Interviewer: The target is a STAS domain-containing protein from Actinomycetota, with the sequence MTSPVRACTSEPNGLDVAVQEDIVVLTLRGHLDAAVGDAVAAATEQAVTQQARRLDIDLREVSSFTVEGAAALRTCRSRAAGLREGLHYRTGRGPGRNALLAAYPPAAPEG

The starting binder is a nanobody, with the sequence QVQLQESGGGLVQPGGSLRLSCAASGTISRTGLMGWYRQAPGKERELVASILSNGSPAYAESVEGRFTISRDNVKNTLYLQMNSLKPEDTAMYYCRDFNRNSWGQGTQVTVSS

Predicted complex (target, then binder):
């Protein structure tokens, strides 16, 4: 059985938004830049407004990122913190993991 | 590549109603999230309403109860029904397809006494 998904046809960069029961799933593919980051932020606000149970962000198909794109991931965490199950990432080992690490730099020591 | 064209804007008195349409040049059935934004002069563009592919809507607090977003995946059209319009609703309204990061060129809504 082959996959019915047409991810390889016409959408090399972008955000795919899906709803699985009461979980909102954001799948990012390709280059994560400021424009994609803005779309991710807006989709996060949608999930918060609908009081989704959880927000999932799948970064496994991200191929590259900018600082601005990665910074959007930080905003999503703070916005989704109030959801019952919060925010869950799926990163794999590729550039999506590195984008997440760039979004959450090590905290400076505090007193 | 999807092109979006808004229509239905105009001049209306406070308390009035308008229905905005956003016609897409291609299918939107696979677009997981679509939305309406507005931008008043001198202000930043803001999300007004959005709708998931399963029909679930969300609204900004300022318009909840007055605006209704809907989508017709057969006609590839997004709608915004705006009731009980206020002068504060005056803005250029834009349609957005989030999955393709596509924007329309906007339709002007002016609410004035």
């Amino acid at each position: 059985m082959t996959s019915p998904v047409r991810a390889c046809t016409s959408e090399p960069n972008g955000l795919d938004v899906a709803v699985q029961e009461d979980i909102v799933v954001l799948t990012l593919r390709g280059h994560l830049d400021a424009a994609v980051g803005d779309a991710v932020a807006a989709a996060t606000e949608q999930a918060v407004t609908q009081q989704a149970r959880r927000l999932d962000i799948d970064l496994r198909e991200v191929s590259s990122f900018t600082v601005e794109g990665a910074a959007a991931l930080r905003t999503c965490r703070s916005r989704a913190a109030g959801l019952r199950e919060g925010l869950h990432y799926r990163t794999g080992r590729g550039p999506g993991r590195n984008a997440l690490l760039a979004a959450y730099p090590p905290a400076a020591p505090e007193g | 590549q999807v092109q979006l064209q808004e229509s239905g804007g105009g001049l209306v008195q406070p308390g009035g109603s308008l229905r905005l349409s956003c016609a897409a040049s291609g299918t939107i059935s696979r677009t997981g999230l679509m939305g309406w934004y507005r931008q008043a002069p001198g202000k930043e563009r803001e999300l007004v309403a959005s709708i998931l592919s399963n029909g679930s809507p969300a609204y900004a607090e300022s318009v909840e109860g007055r605006f209704t977003i809907s989508r017709d995946n057969v006609k590839n059209t997004l709608y915004l029904q705006m009731n009980s319009l206020k002068p504060e609703d005056t803005a250029m309204y834009y349609c957005r397809d989030f999955n393709r990061n596509s924007w329309g060129q906007g339709t002007q809504v002016t609410v004035s006494s």

How does it sit?

Designer: Across a strand and a helix. Numbering sequentially along each chain, Leu33 in CDR1 rests on target Val17, Ala43 and Gln46. CDR2 hydrogen-bonds to target Gln46 and Gln50, while CDR3 reaches target Asp16, Ala39 and Ala42. All structures and binding changes here come from computation, not measurement. Each step alters the parent, the best binder so far.

Interviewer: Start with isoleucine in place of Asn54, which grazes target Val19, and valine in place of Asn99, which hydrogen-bonds to target Asp16. Keep or drop?

Designer: Drop it; predicted binding suffers badly, and no reliable pose emerges. Valine cannot supply that side-chain hydrogen bond, though either replacement could be responsible.

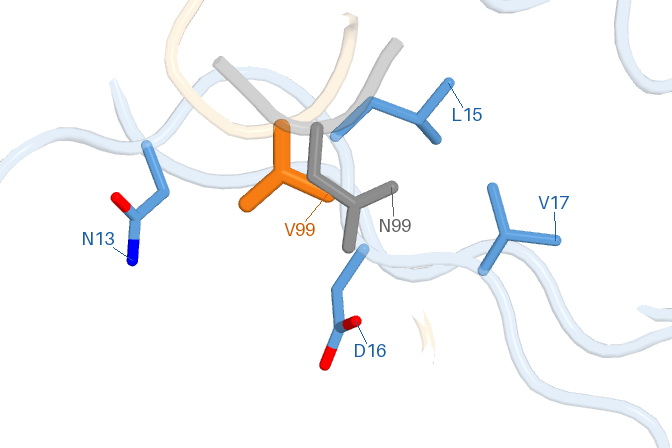
Valine in place of Asn99 near target Leu15, Asp16 and Val17, with old side chains gray, new ones orange and target residues blue. Each close-up shows one of several predicted models, with close polar atoms joined by dashes; a bond that most other predictions lack is treated as absent in the text.

Interviewer: Leu33 lies against target Val17, Ala43 and Gln46. Does tyrosine there reduce affinity?

Designer: Yes, predicted affinity falls, and the pose becomes uncertain. Leucine fits between strand and helix, where a rigid ring probably lacks room.

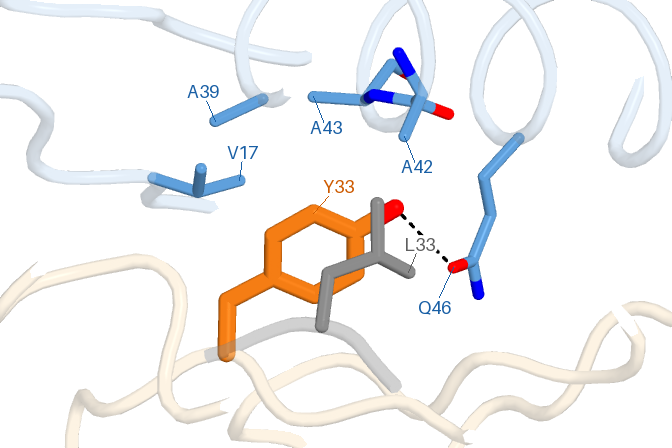
Tyrosine in place of Leu33 near target Val17, Ala43 and Gln46.

Interviewer: Ser50 in CDR2 hydrogen-bonds to target Gln46. Does arginine in its place make the association less stable?

Designer: Yes, much less stable in the model, with no trustworthy placement. Serine bonds at short range, and a long, charged side chain likely crowds the helix.

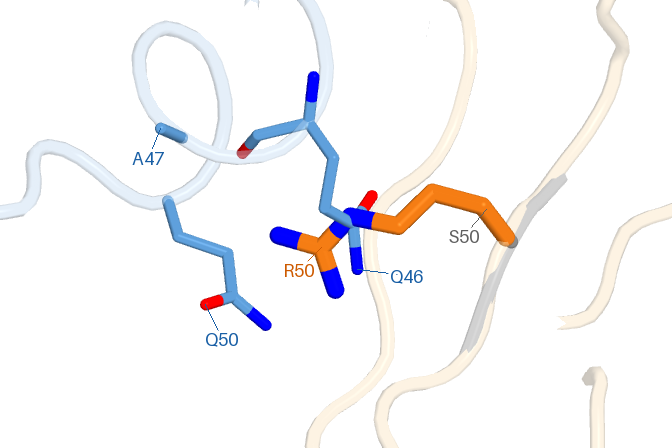
Arginine in place of Ser50, overlaid on the parent's pose, near target Gln46 and Gln50.

Interviewer: The backbones of Ser56 and Pro57 bond to target Gln50. Do threonine in place of Ser56 and aspartate in place of Pro57 hurt binding?

Designer: Yes, the predicted loss is large, and the docking is unresolved. Backbone bonds depend on loop shape, which the added branch or charge might disturb.

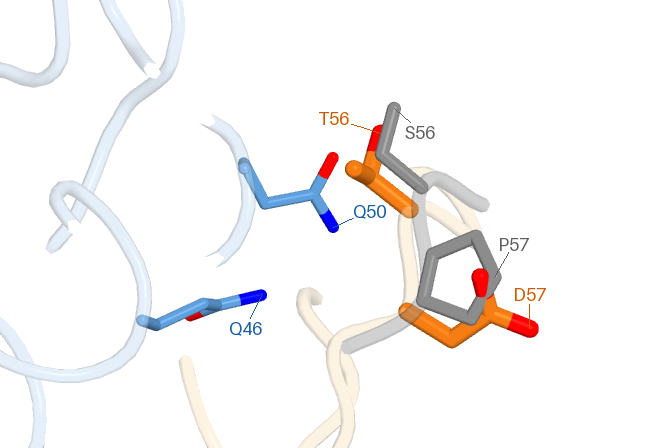
Threonine and aspartate in place of Ser56 and Pro57 near target Gln46 and Gln50.

Interviewer: Gly32 and Asn101 only brush target Val17 and Ala35, respectively. Would you keep phenylalanine in place of Gly32 with histidine in place of Asn101?

Designer: Drop it; modelled binding suffers heavily, without a dependable pose. Light contact need not mean spare room, and either ring may be too large.

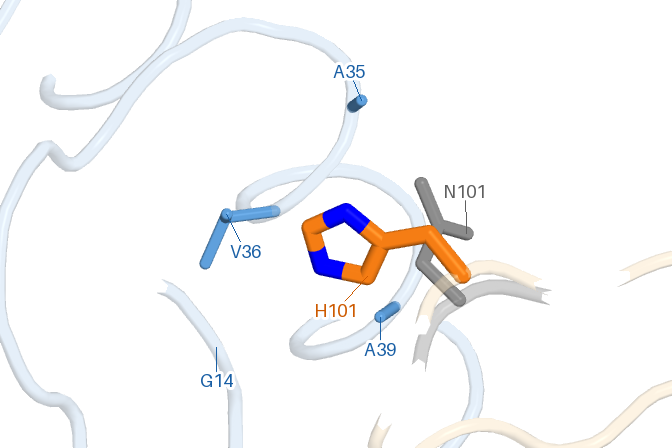
Histidine in place of Asn101, overlaid on the parent's pose, near target Ala35 and Val36.

Interviewer: Take tryptophan in place of Gly32, beside target Val17, and tyrosine in place of Leu52, which rests on target Val19 and Gln46. Is affinity reduced?

Designer: Yes, sharply, by prediction. The binder finds no convincing position, perhaps because the added bulk holds it off the target.

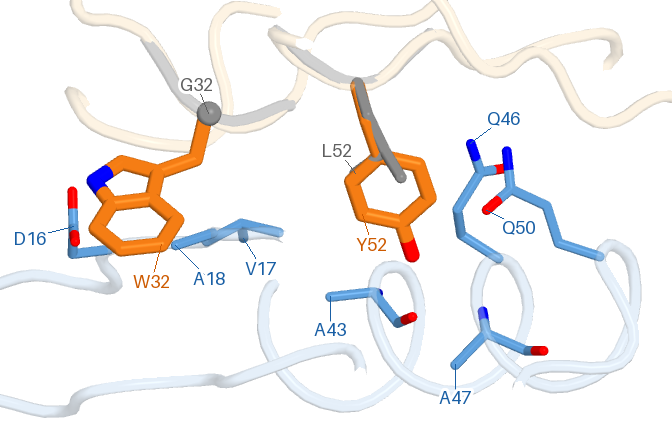
Tryptophan and tyrosine in place of Gly32 and Leu52, overlaid on the parent's pose, near target Val17 and Gln46.

Interviewer: Now pair tryptophan in place of Gly32 with tyrosine in place of Arg30, which skims target Asp16. Is the association less stable?

Designer: Yes, computed stability drops steeply, again with an uncertain pose. Bulk at 32 is the recurring suspect, although losing a positive charge near an aspartate could contribute.

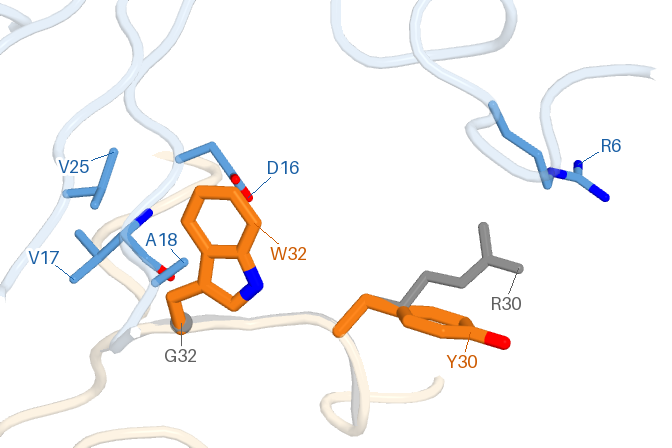
Tyrosine and tryptophan in place of Arg30 and Gly32, overlaid on the parent's pose, near target Asp16 and Val17.

Interviewer: Does proline alone in place of Gly32, at that light contact with target Val17, hurt binding?

Designer: Yes, severely in the prediction, leaving no credible pose. Proline is compact, so I suspect it forces an unsuitable bend in CDR1.

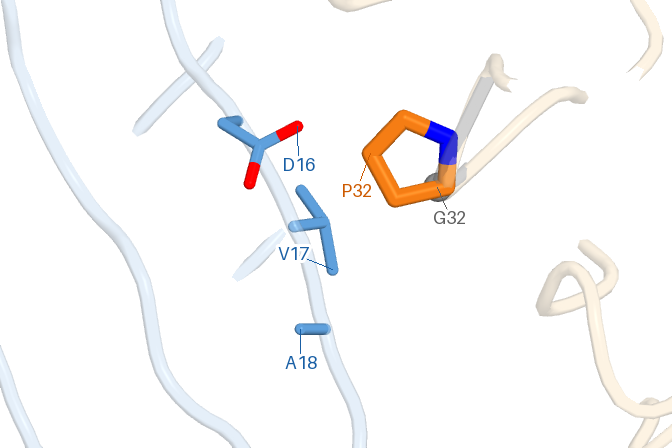
Proline in place of Gly32, overlaid on the parent's pose, near target Asp16, Val17 and Ala18.

Interviewer: Consider threonine in place of Gly32, by target Val17, with glycine in place of Ser56, whose backbone bonds to target Gln50. Keep or drop?

Designer: Keep it; predicted binding improves, making this the parent. Thr32 hydrogen-bonds to the backbone of target Val17 and touches Val17 and Ala18, so a small hydroxyl side chain seems to suit the strand's edge. Gly56's backbone bonds to target Gln46. Binder Tyr37 also gains a hydrogen bond, and Arg96 a salt bridge, to target Asp38. Neither replacement can take sole credit.

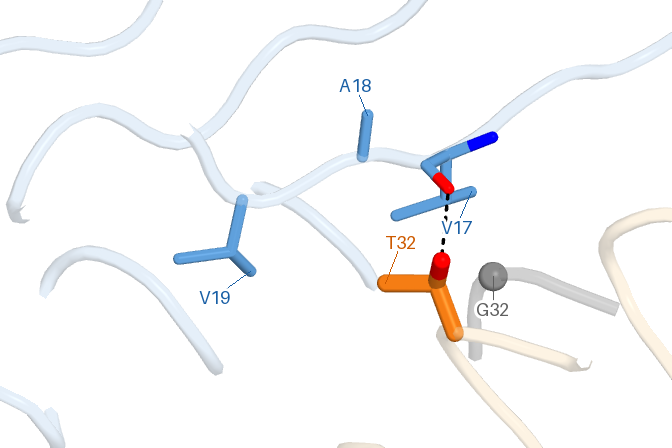
Threonine in place of Gly32 near target Val17, Ala18 and Val19.

Interviewer: Pro57's backbone bonds to target Gln50, and Ala58 sits against target Gln46 and Thr49. Do methionine in place of Pro57 and serine in place of Ala58 reduce affinity?

Designer: No, they raise predicted affinity, and both carry forward. Met57 retains the backbone bond. Ser58 preserves the packing and adds a hydrogen bond to target Thr49, a plausible benefit for little bulk, though methionine may contribute too.

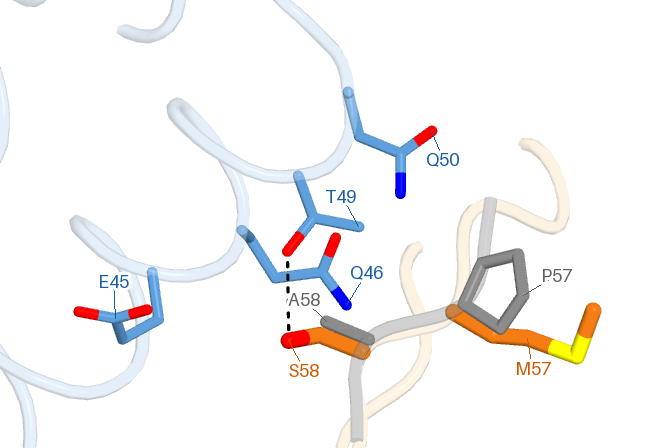
Methionine and serine in place of Pro57 and Ala58 near target Gln46, Thr49 and Gln50.

Interviewer: Thr31 in CDR1 has no lasting contact, while Asn99 bonds to target Asp16 and the Val17 backbone. With serine in place of Thr31 and threonine in place of Asn99, is the association less stable?

Designer: No, it is predicted to become more stable, so this is the new parent. Ser31 stays out of contact, but Thr99 bonds to the backbone of target Leu15 through both backbone and side chain, which may anchor CDR3 along the strand. The pose shifts: Thr32 gains target Asp16, Leu52 trades target Val19 for Val17, and Leu33 leaves target Ala43 and Gln46.

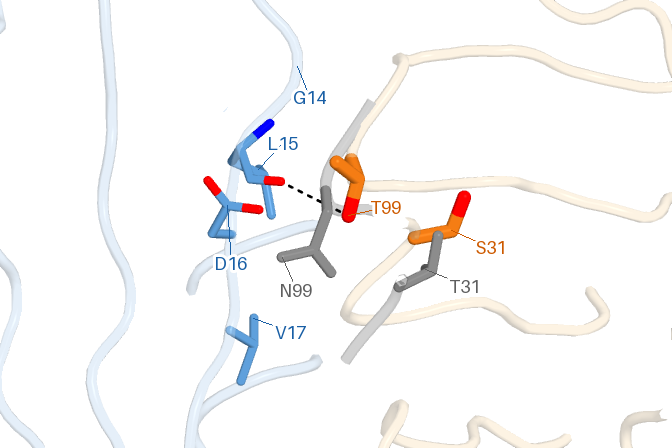
Serine and threonine in place of Thr31 and Asn99, with target Leu15, Asp16 and Val17.

Interviewer: Arg30 grazes target Asp16, and Leu52 covers target Val17 and Gln46. Do valine in place of Arg30 and proline in place of Leu52 hurt binding?

Designer: Yes, expected binding falls greatly, and the pose is unreliable. Proline may remove packing and distort CDR2, but valine's effect cannot be separated.

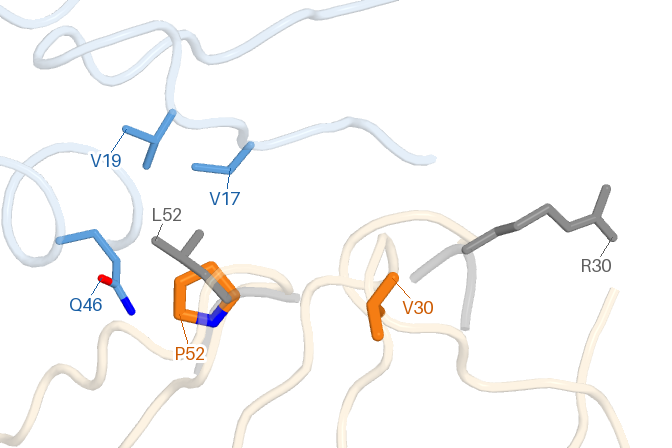
Valine and proline in place of Arg30 and Leu52, overlaid on the parent's pose, with target Val17, Val19 and Gln46.

Interviewer: Ser58 now bonds to target Thr49 and the Glu45 backbone, and Thr99 to the target's Leu15 backbone. Would you keep asparagine in place of both?

Designer: Drop it; predicted binding suffers greatly. Asn58 holds Thr49 but loses Glu45. Asn99 returns to target Asp16 and Val17, while Thr32 loses Asp16 and Phe98 loses target Leu15. Despite some gains on the helix, this suggests that the shorter hydroxyl side chains fit better.

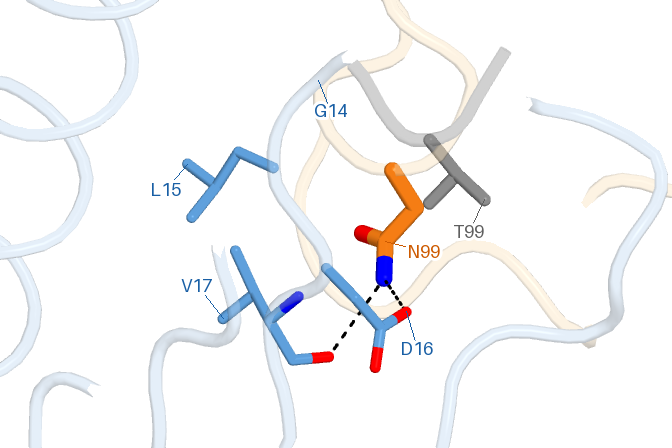
Asparagine in place of Thr99 near target Leu15, Asp16 and Val17.

Interviewer: Phe98 in CDR3 touches target Leu15 and Ala42 and makes a backbone bond with Leu15. Does leucine there reduce affinity?

Designer: No, computed affinity rises, and Leu98 joins the parent. It gives up those contacts and rests on target Ala39. Leu33 gains target Ala42 and Ala43, and Tyr37 bonds to target Asp38 again, although Thr32 packs less on Asp16. Removing the ring probably lets the binder settle against this alanine-rich helix.

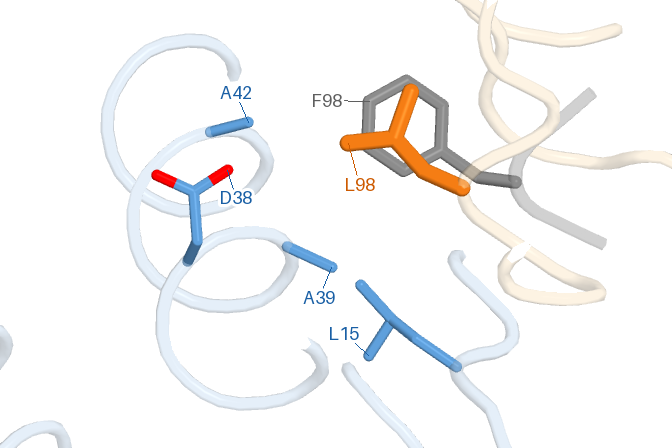
Leucine in place of Phe98 near target Leu15, Ala39 and Ala42.

Interviewer: Leu98 rests on target Ala39, and Thr99 bonds to target Leu15. Do tyrosine in place of Leu98 and proline in place of Thr99 make the association less stable?

Designer: Yes, modelled stability declines. Tyr98 touches target Ala39 and Ala42 and bonds backbone to backbone with Leu15, while Pro99 makes a backbone bond to target Arg29. Proline has neither threonine's hydroxyl nor its backbone NH, so losing that anchor may matter, as may the returning ring.

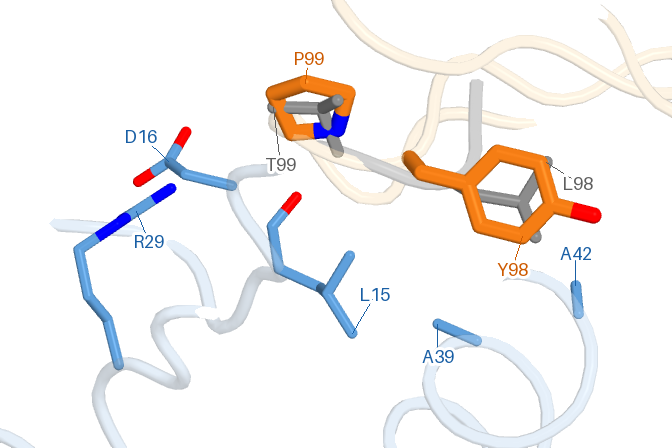
Tyrosine and proline in place of Leu98 and Thr99 near target Leu15, Arg29 and Ala39.

Interviewer: Leu52 lies on target Val17 and Gln46, and Asn101 lightly meets target Asn13, Ala35 and Val36. Do methionine in place of Leu52 and glutamate in place of Asn101 hurt binding?

Designer: Yes, considerably, the model says. Met52 keeps its contacts and adds target Val19, while Glu101 only skims Ala35. Thr99 loses a hydrogen bond to the target's Leu15 backbone. The new negative charge might be unwelcome on this acidic face, but the contacts do not fully explain so large a fall.

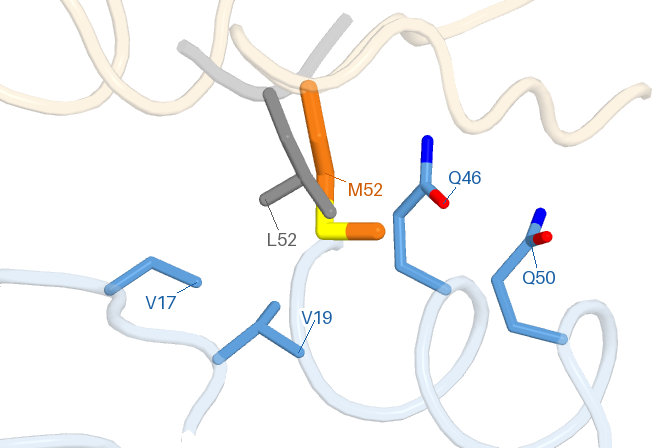
Methionine in place of Leu52 near target Val17, Val19 and Gln46.

Interviewer: Which design comes out best?

Designer: The one with Ser31, Thr32, Gly56, Met57, Ser58, Leu98 and Thr99. It has a confidently modelled interface and is predicted to bind far better than the start. Its sequence is QVQLQESGGGLVQPGGSLRLSCAASGTISRSTLMGWYRQAPGKERELVASILSNGGMSYAESVEGRFTISRDNVKNTLYLQMNSLKPEDTAMYYCRDLTRNSWGQGTQVTVSS

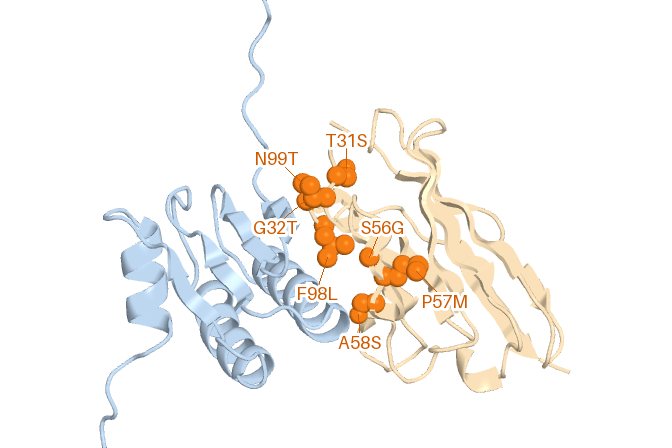
The final complex, with the target pale blue, the binder pale orange and side chains that differ from the start as orange spheres.

Interviewer: What does this target want from a binder?

Designer: The predictions favor small hydroxyl side chains along the strand, with binder Thr32 and Thr99 bonding to the backbone of target Val17 and Leu15. They favor leucines at binder 33, 52 and 98 to cover target Val17, Gln46 and the helix alanines, helped by framework Leu47 on Ala42. Binder Ser50 and Ser58 bond to target Gln46 and Thr49, and the backbones at 56 and 57 to Gln46 and Gln50. Target Asp38 takes a hydrogen bond from binder Tyr37 and a salt bridge from Arg96.

They disfavor proline at binder 32, arginine at 50 and aromatic rings at 33 and 98. Rings at 32, rings or proline at 52, and losing the threonine at 99 also look risky, though that evidence comes only from paired replacements.